Substitutions in an antibody Fv against a RelE/StbE family toxin

The target was an addiction module toxin of the RelE/StbE family from Rickettsiaceae, or possibly one domain of it. Its site spanned strands and loops rich in arginine and lysine.

Target sequence: MFKVIWENKARAELAELPYPLKILDKVESYLAQNPIVLGKPLKGEYKNLYRYRFGNYRIIYSVSIEKSTVTVIKIGHRANIY

Starting Fv: VH: EVQLVESGGGLVQPGGSLRLSCAASEFTFSDYDMSWVRQAPGKGLEWVSVITTDGSTYYADSVKGRFTISRDNSKNTLYLQMNSLRAEDTGVYYCARDDDYSFDYWGQGTLVTVSS VL: DIQMTQSPSSLSASVGDRVTITCQASQDVFGTLNWYQQKPGKAPKLLIFDLETLHTGVPSRFSASGSGTDFTFTISSLQPEDIATYYCHQGFGGVSTFGQGTRLEIK

Computed backbone of the complex, before any changes:
């Protein structure tokens, strides 16, 4: 239901990963259906952000209920991925 | 409450091998990522390796190619196979439960000494 | 890799003092910042995770805060049992890394 917006930096990070389409599909087809329930709210200065774990990736995003959008800000990973 | 008990440490010559074990109890072992963290004498903490619930493995650059992390969920046991050991691998090796970016429970550690 | 720089490397304070330890990350860790206590000869113990959340059983005199790349750990009133080395830790991006530690002693 939520539309997904990829910030430029996050889109560039996605493009450099080994399986970018798998991550794209997981975010747009699964996370975006229930982004507030599936995500963990962050704290402190990040209180308007959420973190979602998918395998060894961490997706940092914000949610606008008014606009029905998920905005992906950052992709993290447990190891250095070239 | 969560218990982690490491074993298999000892004295070994450079180039040698050791296999560490970590017996886990009081939690559903297969639901958690598991890490090894080491500490050289008088030094700080250094993450070594993680194995995830789906079996993916990752290593610090300092041990990549020499160490192999594994798990046996039927025995609630984490392993670290250490090959081609070097003096700089000397330290206490801790088994840690890896819960969403933090190490919430630790074993008491097992000492590995690599010395000529 | 994200480097964690901790200061001071050691400090000495009296019982009842407010103690502050700082940690700086080489890049944003998006609030994925943890603090551990390690007493001599013992394993580390998680005190604070996800920037500011106290782990179960940790006394309320411990707190932490931070923004961007700059983080602070505080003991509001130092107790004798707080003698330890304290480590910050990030697990968000790349290799999981620790600060070099702060050794805390009581005068």
């Amino acid at each position: 239901m939520f539309k997904v917006i990829w910030e430029n930096k996050a889109r560039a990070e996605l493009a450099e990963l080994p399986y970018p389409l798998k991550i794209l599909d997981k975010v747009e087809s699964y996370l975006a259906q229930n982004p507030i329930v599936l995500g963990k709210p962050l704290k402190g200065e990040y209180k308007n952000l959420y973190r979602y774990r998918f395998g060894n990736y961490r997706i940092i995003y914000s949610v606008s209920i008014e606009k029905s959008t998920v905005t992906v800000i950052k992709i993290g990973h447990r190891a250095n991925i070239y | 409450e969560v218990q982690l008990v490491e074993s298999g440490g000892g004295l070994v010559q450079p180039g040698g091998s050791l296999r560490l074990s970590c017996a886990a109890s009081e939690f559903t072992f297969s639901d958690y990522d598991m890490s090894w963290v080491r500490q050289a004498p008088g030094k700080g903490l250094e993450w070594v390796s993680v194995i995830t619930t789906d079996g993916s493995t990752y290593y610090a650059d300092s041990v990549k190619g020499r160490f192999t992390i594994s798990r046996d969920n039927s025995k609630n046991t984490l392993y670290l196979q250490m090959n081609s050991l070097r003096a700089e691998d000397t330290g206490v090796y801790y088994c840690a439960r890896d819960d969403d970016y933090s190490f919430d429970y630790w074993g008491q550690g097992t000492l590995v000494t690599v010395s000529s | 890799d994200i480097q964690m720089t901790q200061s001071p490397s050691s400090l000495s304070a009296s019982v009842g003092d407010r103690v502050t330890i700082t940690c700086q990350a080489s890049q944003d860790v998006f609030g994925t910042l943890n603090w551990y206590q390690q007493k001599p000869g013992k394993a580390p113990k998680l005190l604070i995770f996800d920037l500011e959340t106290l782990h179960t059983g940790v006394p309320s005199r411990f707190s932490a805060s931070g923004s961007g790349t700059d983080f602070t750990f505080t003991i509001s009133s130092l107790q004798p049992e707080d003698i330890a080395t304290y480590y910050c830790h990030q697990g968000f991006g790349g290799v999981s890394t620790f600060g070099q530690g702060t050794r805390l002693e009581i005068k």

Every structure and binding call here came from prediction, not from measurement. Binder residues carry H: or L: for the heavy or light chain, and target residues have no prefix. Numbering is sequential along each chain and follows no antibody scheme. Each mutant was built on the best design so far and compared with it.

Mutant 1 changed Y to T at position H:58 and D to E at position L:28. H:Y58 had hydrogen-bonded to N56 and lain against N56, H77, R78 and A79, while L:D28 had touched and hydrogen-bonded to Y46. Binding-wise, the variant was predicted to be impaired, and it was dropped. No reliable pose emerged, though the starting interface may have depended on the tyrosine's broad contact.

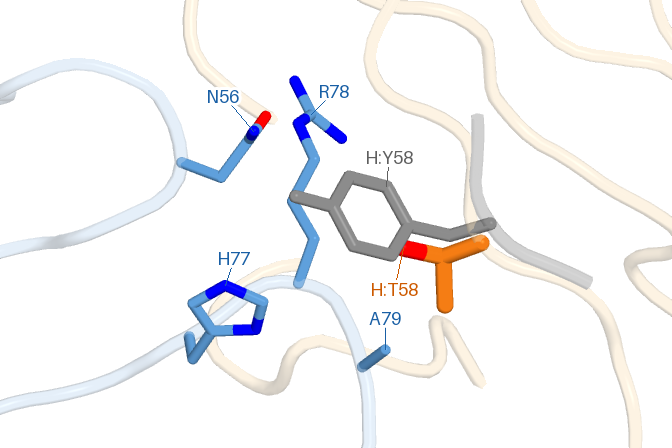
Y to T at H:58, overlaid on the earlier pose, with the old side chain gray, the new one orange and target residues N56, H77, R78 and A79 blue. In every panel, a dashed line is a polar contact in that particular model; the text follows the consensus of the predictions, so the two can differ.

Mutant 2 changed V to W at position H:50, D to E at H:100 and G to N at L:94. H:V50 had rested against R78, H:D100 had salt-bridged to K40 and R51, and L:G94 had hydrogen-bonded to H77, backbone to backbone. With these substitutions, the modelled binder held the target far less firmly, and none was kept. Its placement was uncertain. All three residues grew, so crowding was plausible.

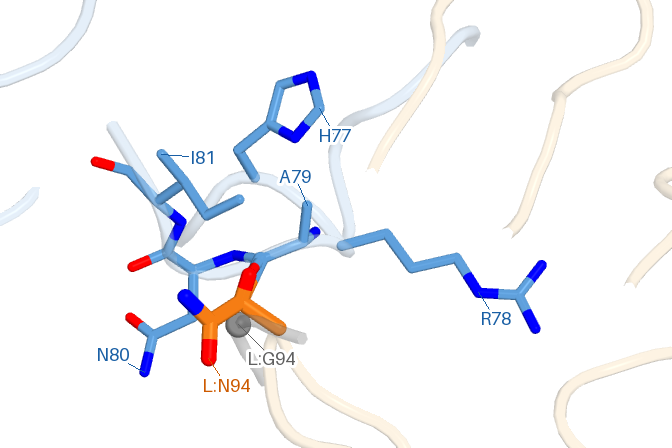
G to N at L:94, with H77, R78, A79 and N80.

Mutant 3 carried T to E at position L:53, F to Y at L:92 and G to L at L:94. L:T53 had hydrogen-bonded to K43, L:F92 had covered R58, I60, K74 and G76, and L:G94 had met the H77 backbone. The predicted verdict was a large loss, and the set was discarded. New contacts could not be assigned. A second setback involving L:G94 suggested little room there, although neither mutant isolated it.

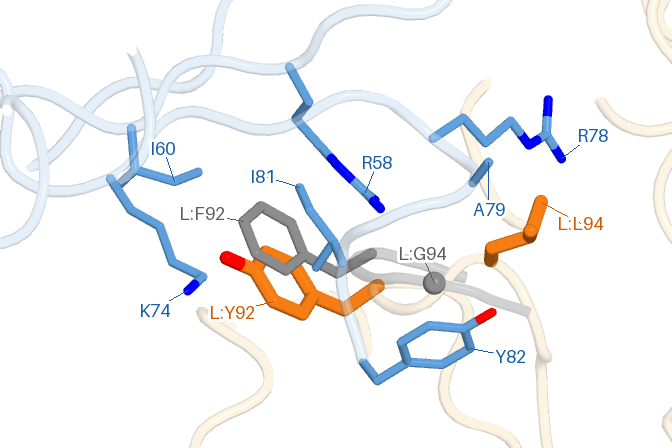
F to Y at L:92 and G to L at L:94, with R58, I60, K74 and R78.

Mutant 4 combined T to V at position H:52, D to E at H:98 and T to E at L:53. H:T52 had grazed R53, N56 and R78, H:D98 had salt-bridged to R78, and L:T53 had bonded to K43. Predicted affinity declined from the best design so far, which stood. Without a dependable pose the cause stayed open, but adding negative charge against this basic site was evidently not sufficient.

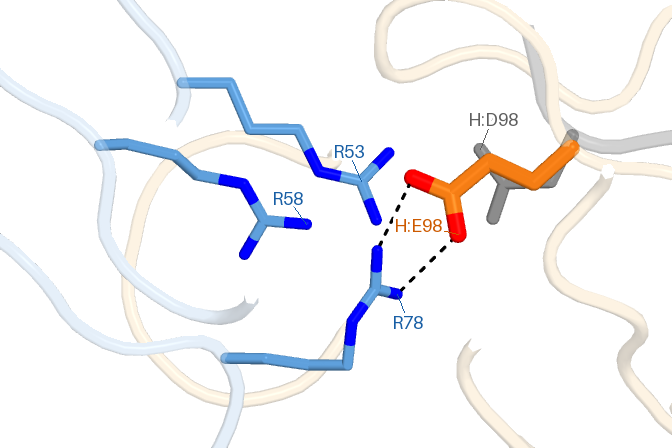
D to E at H:98, with R53, R58 and R78.

Mutant 5 changed D to V at position H:33 and Y to N at H:58. H:D33 had formed salt bridges with R53 and R78, and H:Y58 had contacted N56 and the stretch from H77 to A79. Computed binding was impaired, and the pair was dropped. The binder could not be placed reliably. Valine cannot pair with arginine's charge, a likely cost, though losing the tyrosine may also have mattered.

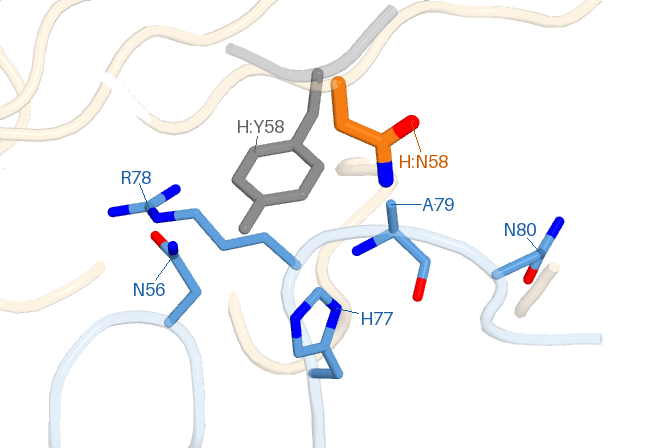
Y to N at H:58, overlaid on the earlier pose, with N56, H77, R78 and A79.

Mutant 6 changed Y to Q at position H:101, where the ring had leaned on R58. With glutamine, the binder was predicted to hold the target about as firmly, and the substitution was not adopted. H:Q101 hydrogen-bonded to R58 and touched R58 and R78, while H:D100 lost its salt bridge to K40. The ring appeared dispensable, with gains and losses perhaps cancelling.

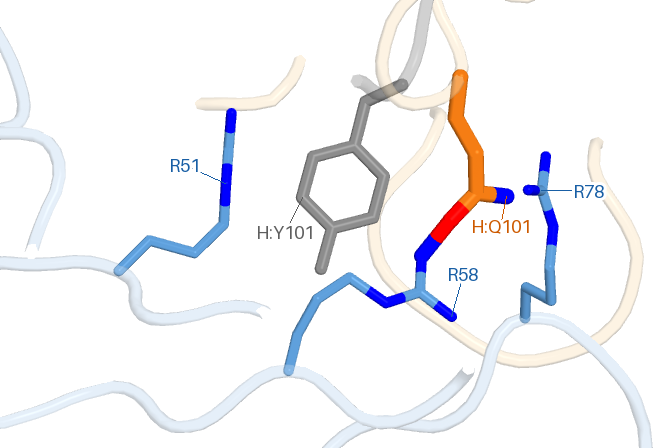
Y to Q at H:101, with R51, R58 and R78.

Mutant 7 altered CDR-H2 with T to V at position H:52, S to G at H:56 and Y to V at H:58. The threonine and serine had only brushed the target around N56, whereas the tyrosine had bonded to N56 and lain along H77 to A79. The computed verdict was a loss, and nothing was retained. No trustworthy pose resulted. Suspicion again fell on H:58, without proof.

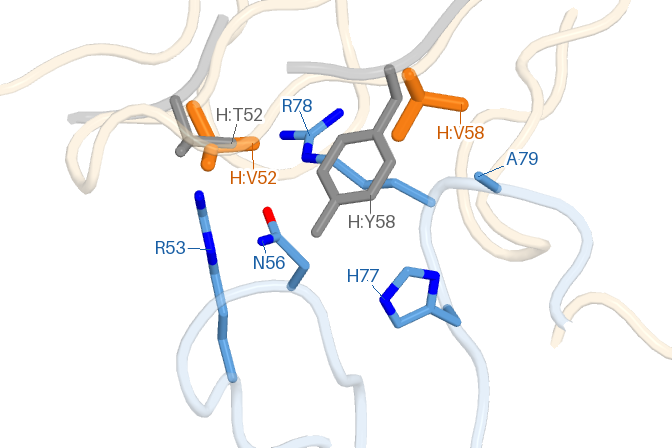
Y to V at H:58 and T to V at H:52, overlaid on the earlier pose, with R53, N56, H77 and R78.

Mutant 8 changed only D to E at position L:28, the hydrogen-bond partner of Y46. Predicted affinity showed no real departure from the best design so far, which remained the starting Fv. L:E28 preserved the Y46 contacts but approached the like-charged E45. L:S67 lost touch with E45, and H:Y101 reached R53. This neutral result suggested that the decline in mutant 1 involved H:T58.

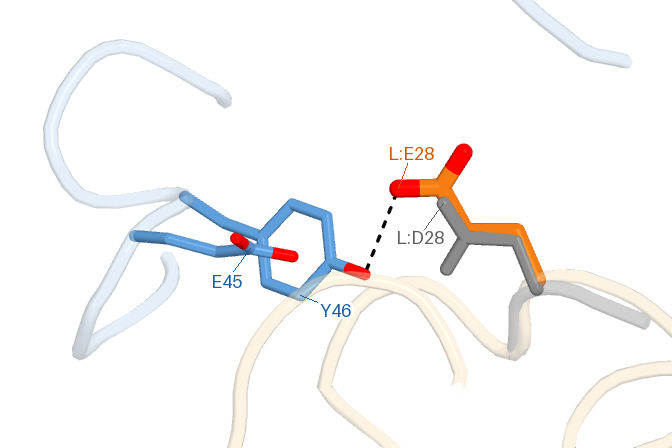
D to E at L:28, with E45 and Y46.

Mutant 9 carried T to F at position L:32, F to L at L:92 and V to P at L:95. L:T32 had hydrogen-bonded to R51, L:F92 had covered R58, I60, K74 and G76, and L:V95 had skimmed R78 and N80. Binding-wise, the variant was predicted to be improved, and all three substitutions went forward. L:F32 lay against L42, R51, R58 and I60, while L:L92 and L:P95 made only glancing contact. Elsewhere H:W47 met A79, L:F30 met I73 and H:Y101 bonded to the N56 backbone, although H:D100 lost K40. The new ring probably suited the nonpolar patch of L42, I60 and the arginine stems, but its contribution was not isolated.

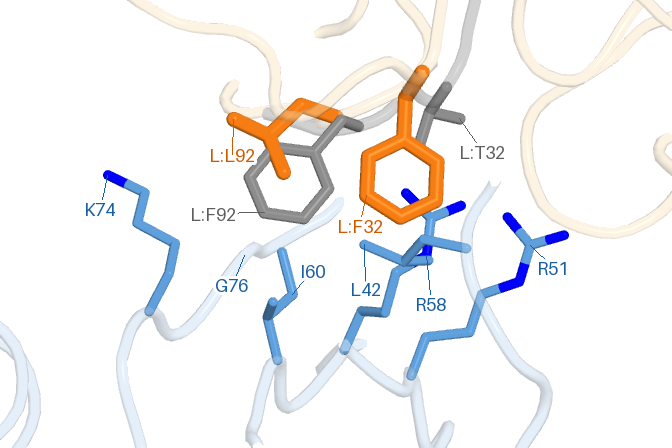
F to L at L:92 and T to F at L:32, with L42, R51, R58, I60 and K74.

Mutant 10 changed F to I at position L:32, G to N at L:91 and L to P at L:92. L:F32 had covered the patch around I60, the L:G91 backbone had hydrogen-bonded to R58, and L:L92 had sat loosely near R58 and K74. The modelled binder held the target much less firmly and was set aside. Its pose was unresolved. Lost aromatic packing or a distorted CDR-L3 could have been responsible.

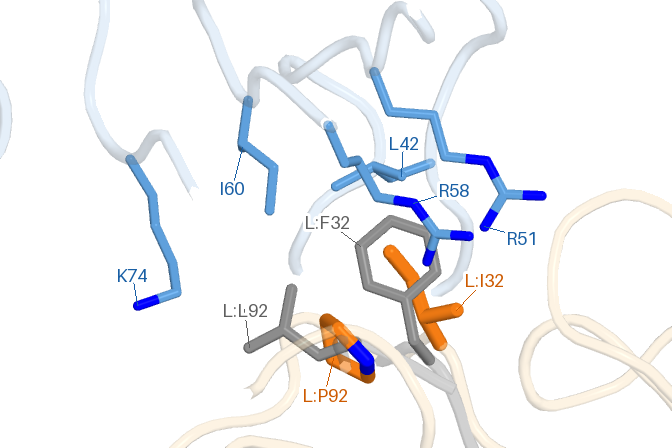
F to I at L:32 and L to P at L:92, with L42, R51, R58, I60 and K74.

Mutant 11 combined D to E at position H:33, D to S at L:28 and P to R at L:95. H:D33 had paired with R53 and R78, L:D28 had bonded to Y46, and L:P95 had grazed R78, A79 and N80. The verdict was a large predicted loss, so none was kept. No reliable contacts could be read. An arginine near R78 may have been repelled, or the longer acid at H:33 may have misaligned its salt bridges.

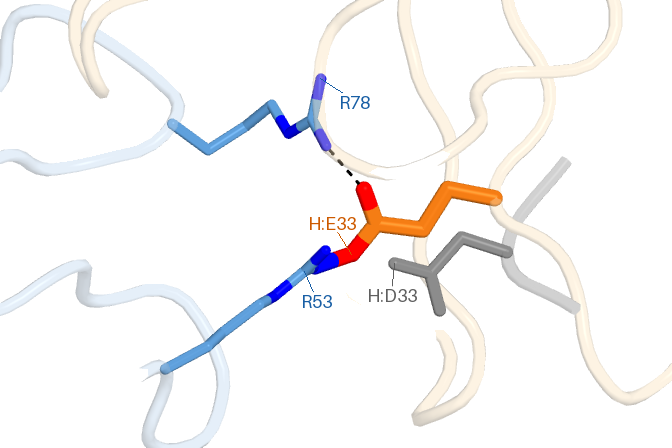
D to E at H:33, with R53 and R78.

Mutant 12 changed Y to T at position H:58, where the tyrosine now hydrogen-bonded to N56 and touched N56 and H77. Predicted affinity improved over the best design so far, and the substitution was kept. H:T58 fitted against N56, H77, R78 and A79, and H:D61 gained a hydrogen bond to N80, while L:E52 eased off K43. The same substitution had been part of a decline in mutant 1. The intervening light-chain changes may have reseated the binder so that a smaller residue fitted better.

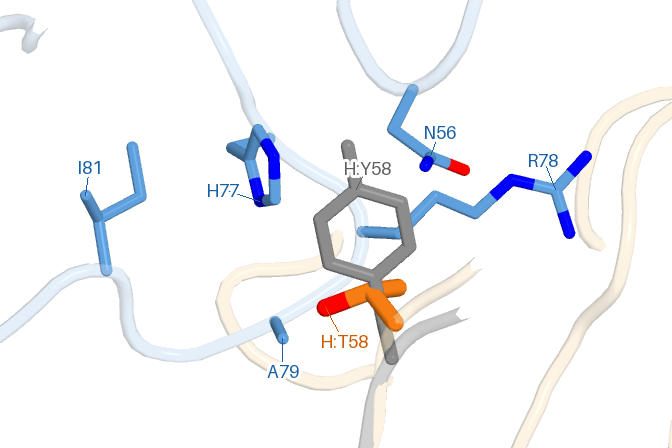
Y to T at H:58, with N56, H77, R78 and A79.

Mutant 13 changed E to H at position L:52 and G to D at L:91. L:E52 had lightly touched K43 and G44, and L:G91 had bonded to R58 through its backbone. Computed binding was severely impaired, and both substitutions were dropped. L:H52 merely brushed G44. L:D91 kept the backbone bond and added salt bridges to R58 and R78, but H:D100 lost its salt bridge and backbone bond to R58 while regaining K40. H:Y101 also lost its bond to N56. The new acid may have competed with CDR-H3 for R58, disrupting more than it added.

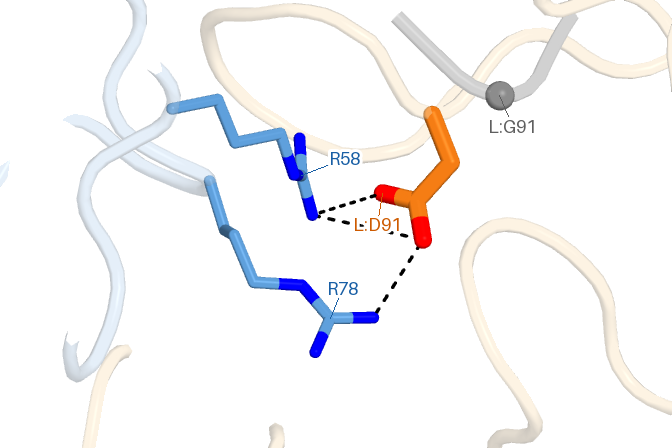
G to D at L:91, with R58 and R78.

Mutant 14 carried F to N at position L:30, F to G at L:32 and D to N at L:50. L:F30 had contacted Y46, I60 and K74, L:F32 had covered L42, R51, R58 and I60, and L:D50 had salt-bridged to R51. With these substitutions, the binder was expected to hold the target far less firmly, and it was discarded. No convincing pose was found. Removing both rings and a charge probably stripped away much of the light chain's contact surface.

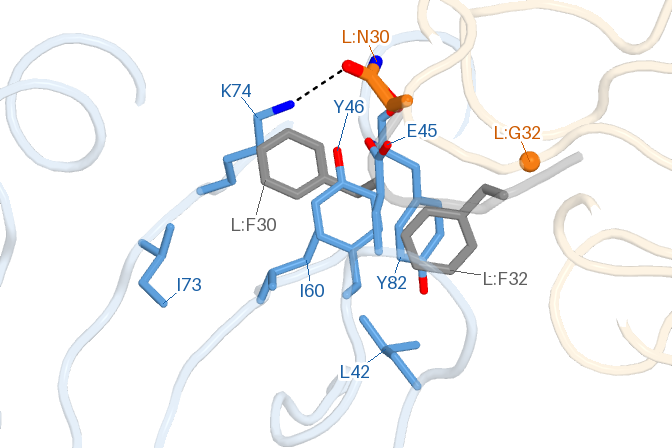
F to N at L:30 and F to G at L:32, with L42, Y46, I60 and K74.

Mutant 15 combined T to H at position H:57 with D to E at L:28. H:T57 had only grazed N56, and L:D28 had hydrogen-bonded to Y46. The predicted verdict was a gain, and both went forward. H:H57 stayed at the fringe of N56, while L:E28 kept the bond and also lay against Y46. L:S67 lost its E45 contact. The longer reach may have helped, but it had been neutral in mutant 8, so the histidine or the changed background could equally have mattered.

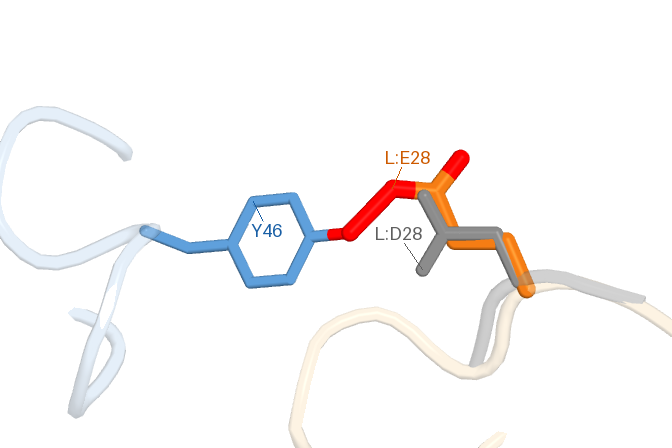
D to E at L:28, with Y46.

Mutant 16 changed Y to Q at position H:101, F to W at H:103 and G to A at L:91. H:Y101 had lain against R53, R58 and R78, H:F103 had made no lasting target contact, and the L:G91 backbone had bonded to R58. Predicted affinity improved over the best design so far, and all three were kept. H:Q101 touched R78, H:W103 still had no stable target contact, and L:A91 retained the R58 bond, now joined by one from the L:L92 backbone. The contacts did not clearly explain the gain, though the loops may have been better supported.

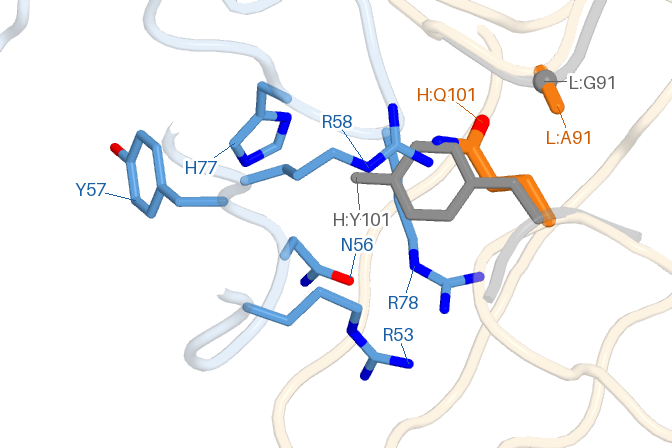
Y to Q at H:101 and G to A at L:91, with R53, N56, R58 and R78.

Mutant 16 was the best design overall, predicted to bind far better than the starting Fv and modelled with a confident interface. It carried H:H57, H:T58, H:Q101, H:W103, L:E28, L:F32, L:A91, L:L92 and L:P95.

Final Fv: VH: EVQLVESGGGLVQPGGSLRLSCAASEFTFSDYDMSWVRQAPGKGLEWVSVITTDGSHTYADSVKGRFTISRDNSKNTLYLQMNSLRAEDTGVYYCARDDDQSWDYWGQGTLVTVSS VL: DIQMTQSPSSLSASVGDRVTITCQASQEVFGFLNWYQQKPGKAPKLLIFDLETLHTGVPSRFSASGSGTDFTFTISSLQPEDIATYYCHQALGGPSTFGQGTRLEIK

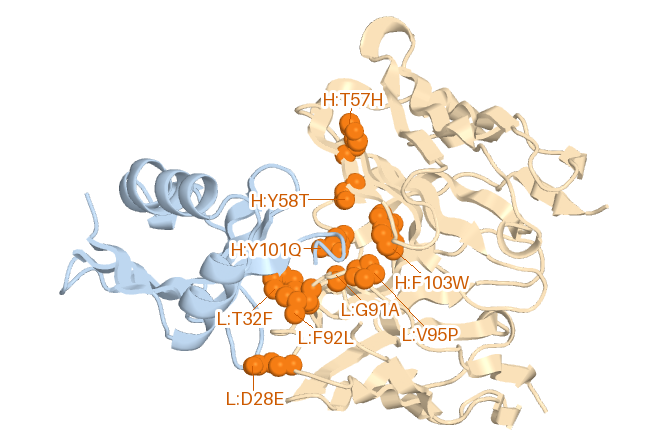
The final complex, with the target pale blue, the binder pale orange and side chains that differ from the start as orange spheres.

Taken together, the predictions favored well-placed aspartates against the target's basic residues: H:D33 at R53 and R78, H:D98 at R78, H:D100 at R51 and R58, and L:D50 at K40 and R51. They also favored aromatic rings at L:30 and L:32 over L42, Y46 and I60, an acid at L:28 bonding to Y46, and threonine at L:53 bonding to K43. CDR-L3 engaged R58 and H77 largely through its backbone, with glycine or alanine at L:91 and glycine at L:94. H:101 accepted tyrosine or glutamine, and threonine was preferred at H:58 only after the light chain had changed.

The predictions disfavored mutants that lengthened or neutralized those aspartates, removed the CDR-L1 rings, put bulk at H:50 or L:94, placed arginine near R78, or added an acid at L:53 or L:91. Most of these substitutions came in groups, so each single warning remained an inference.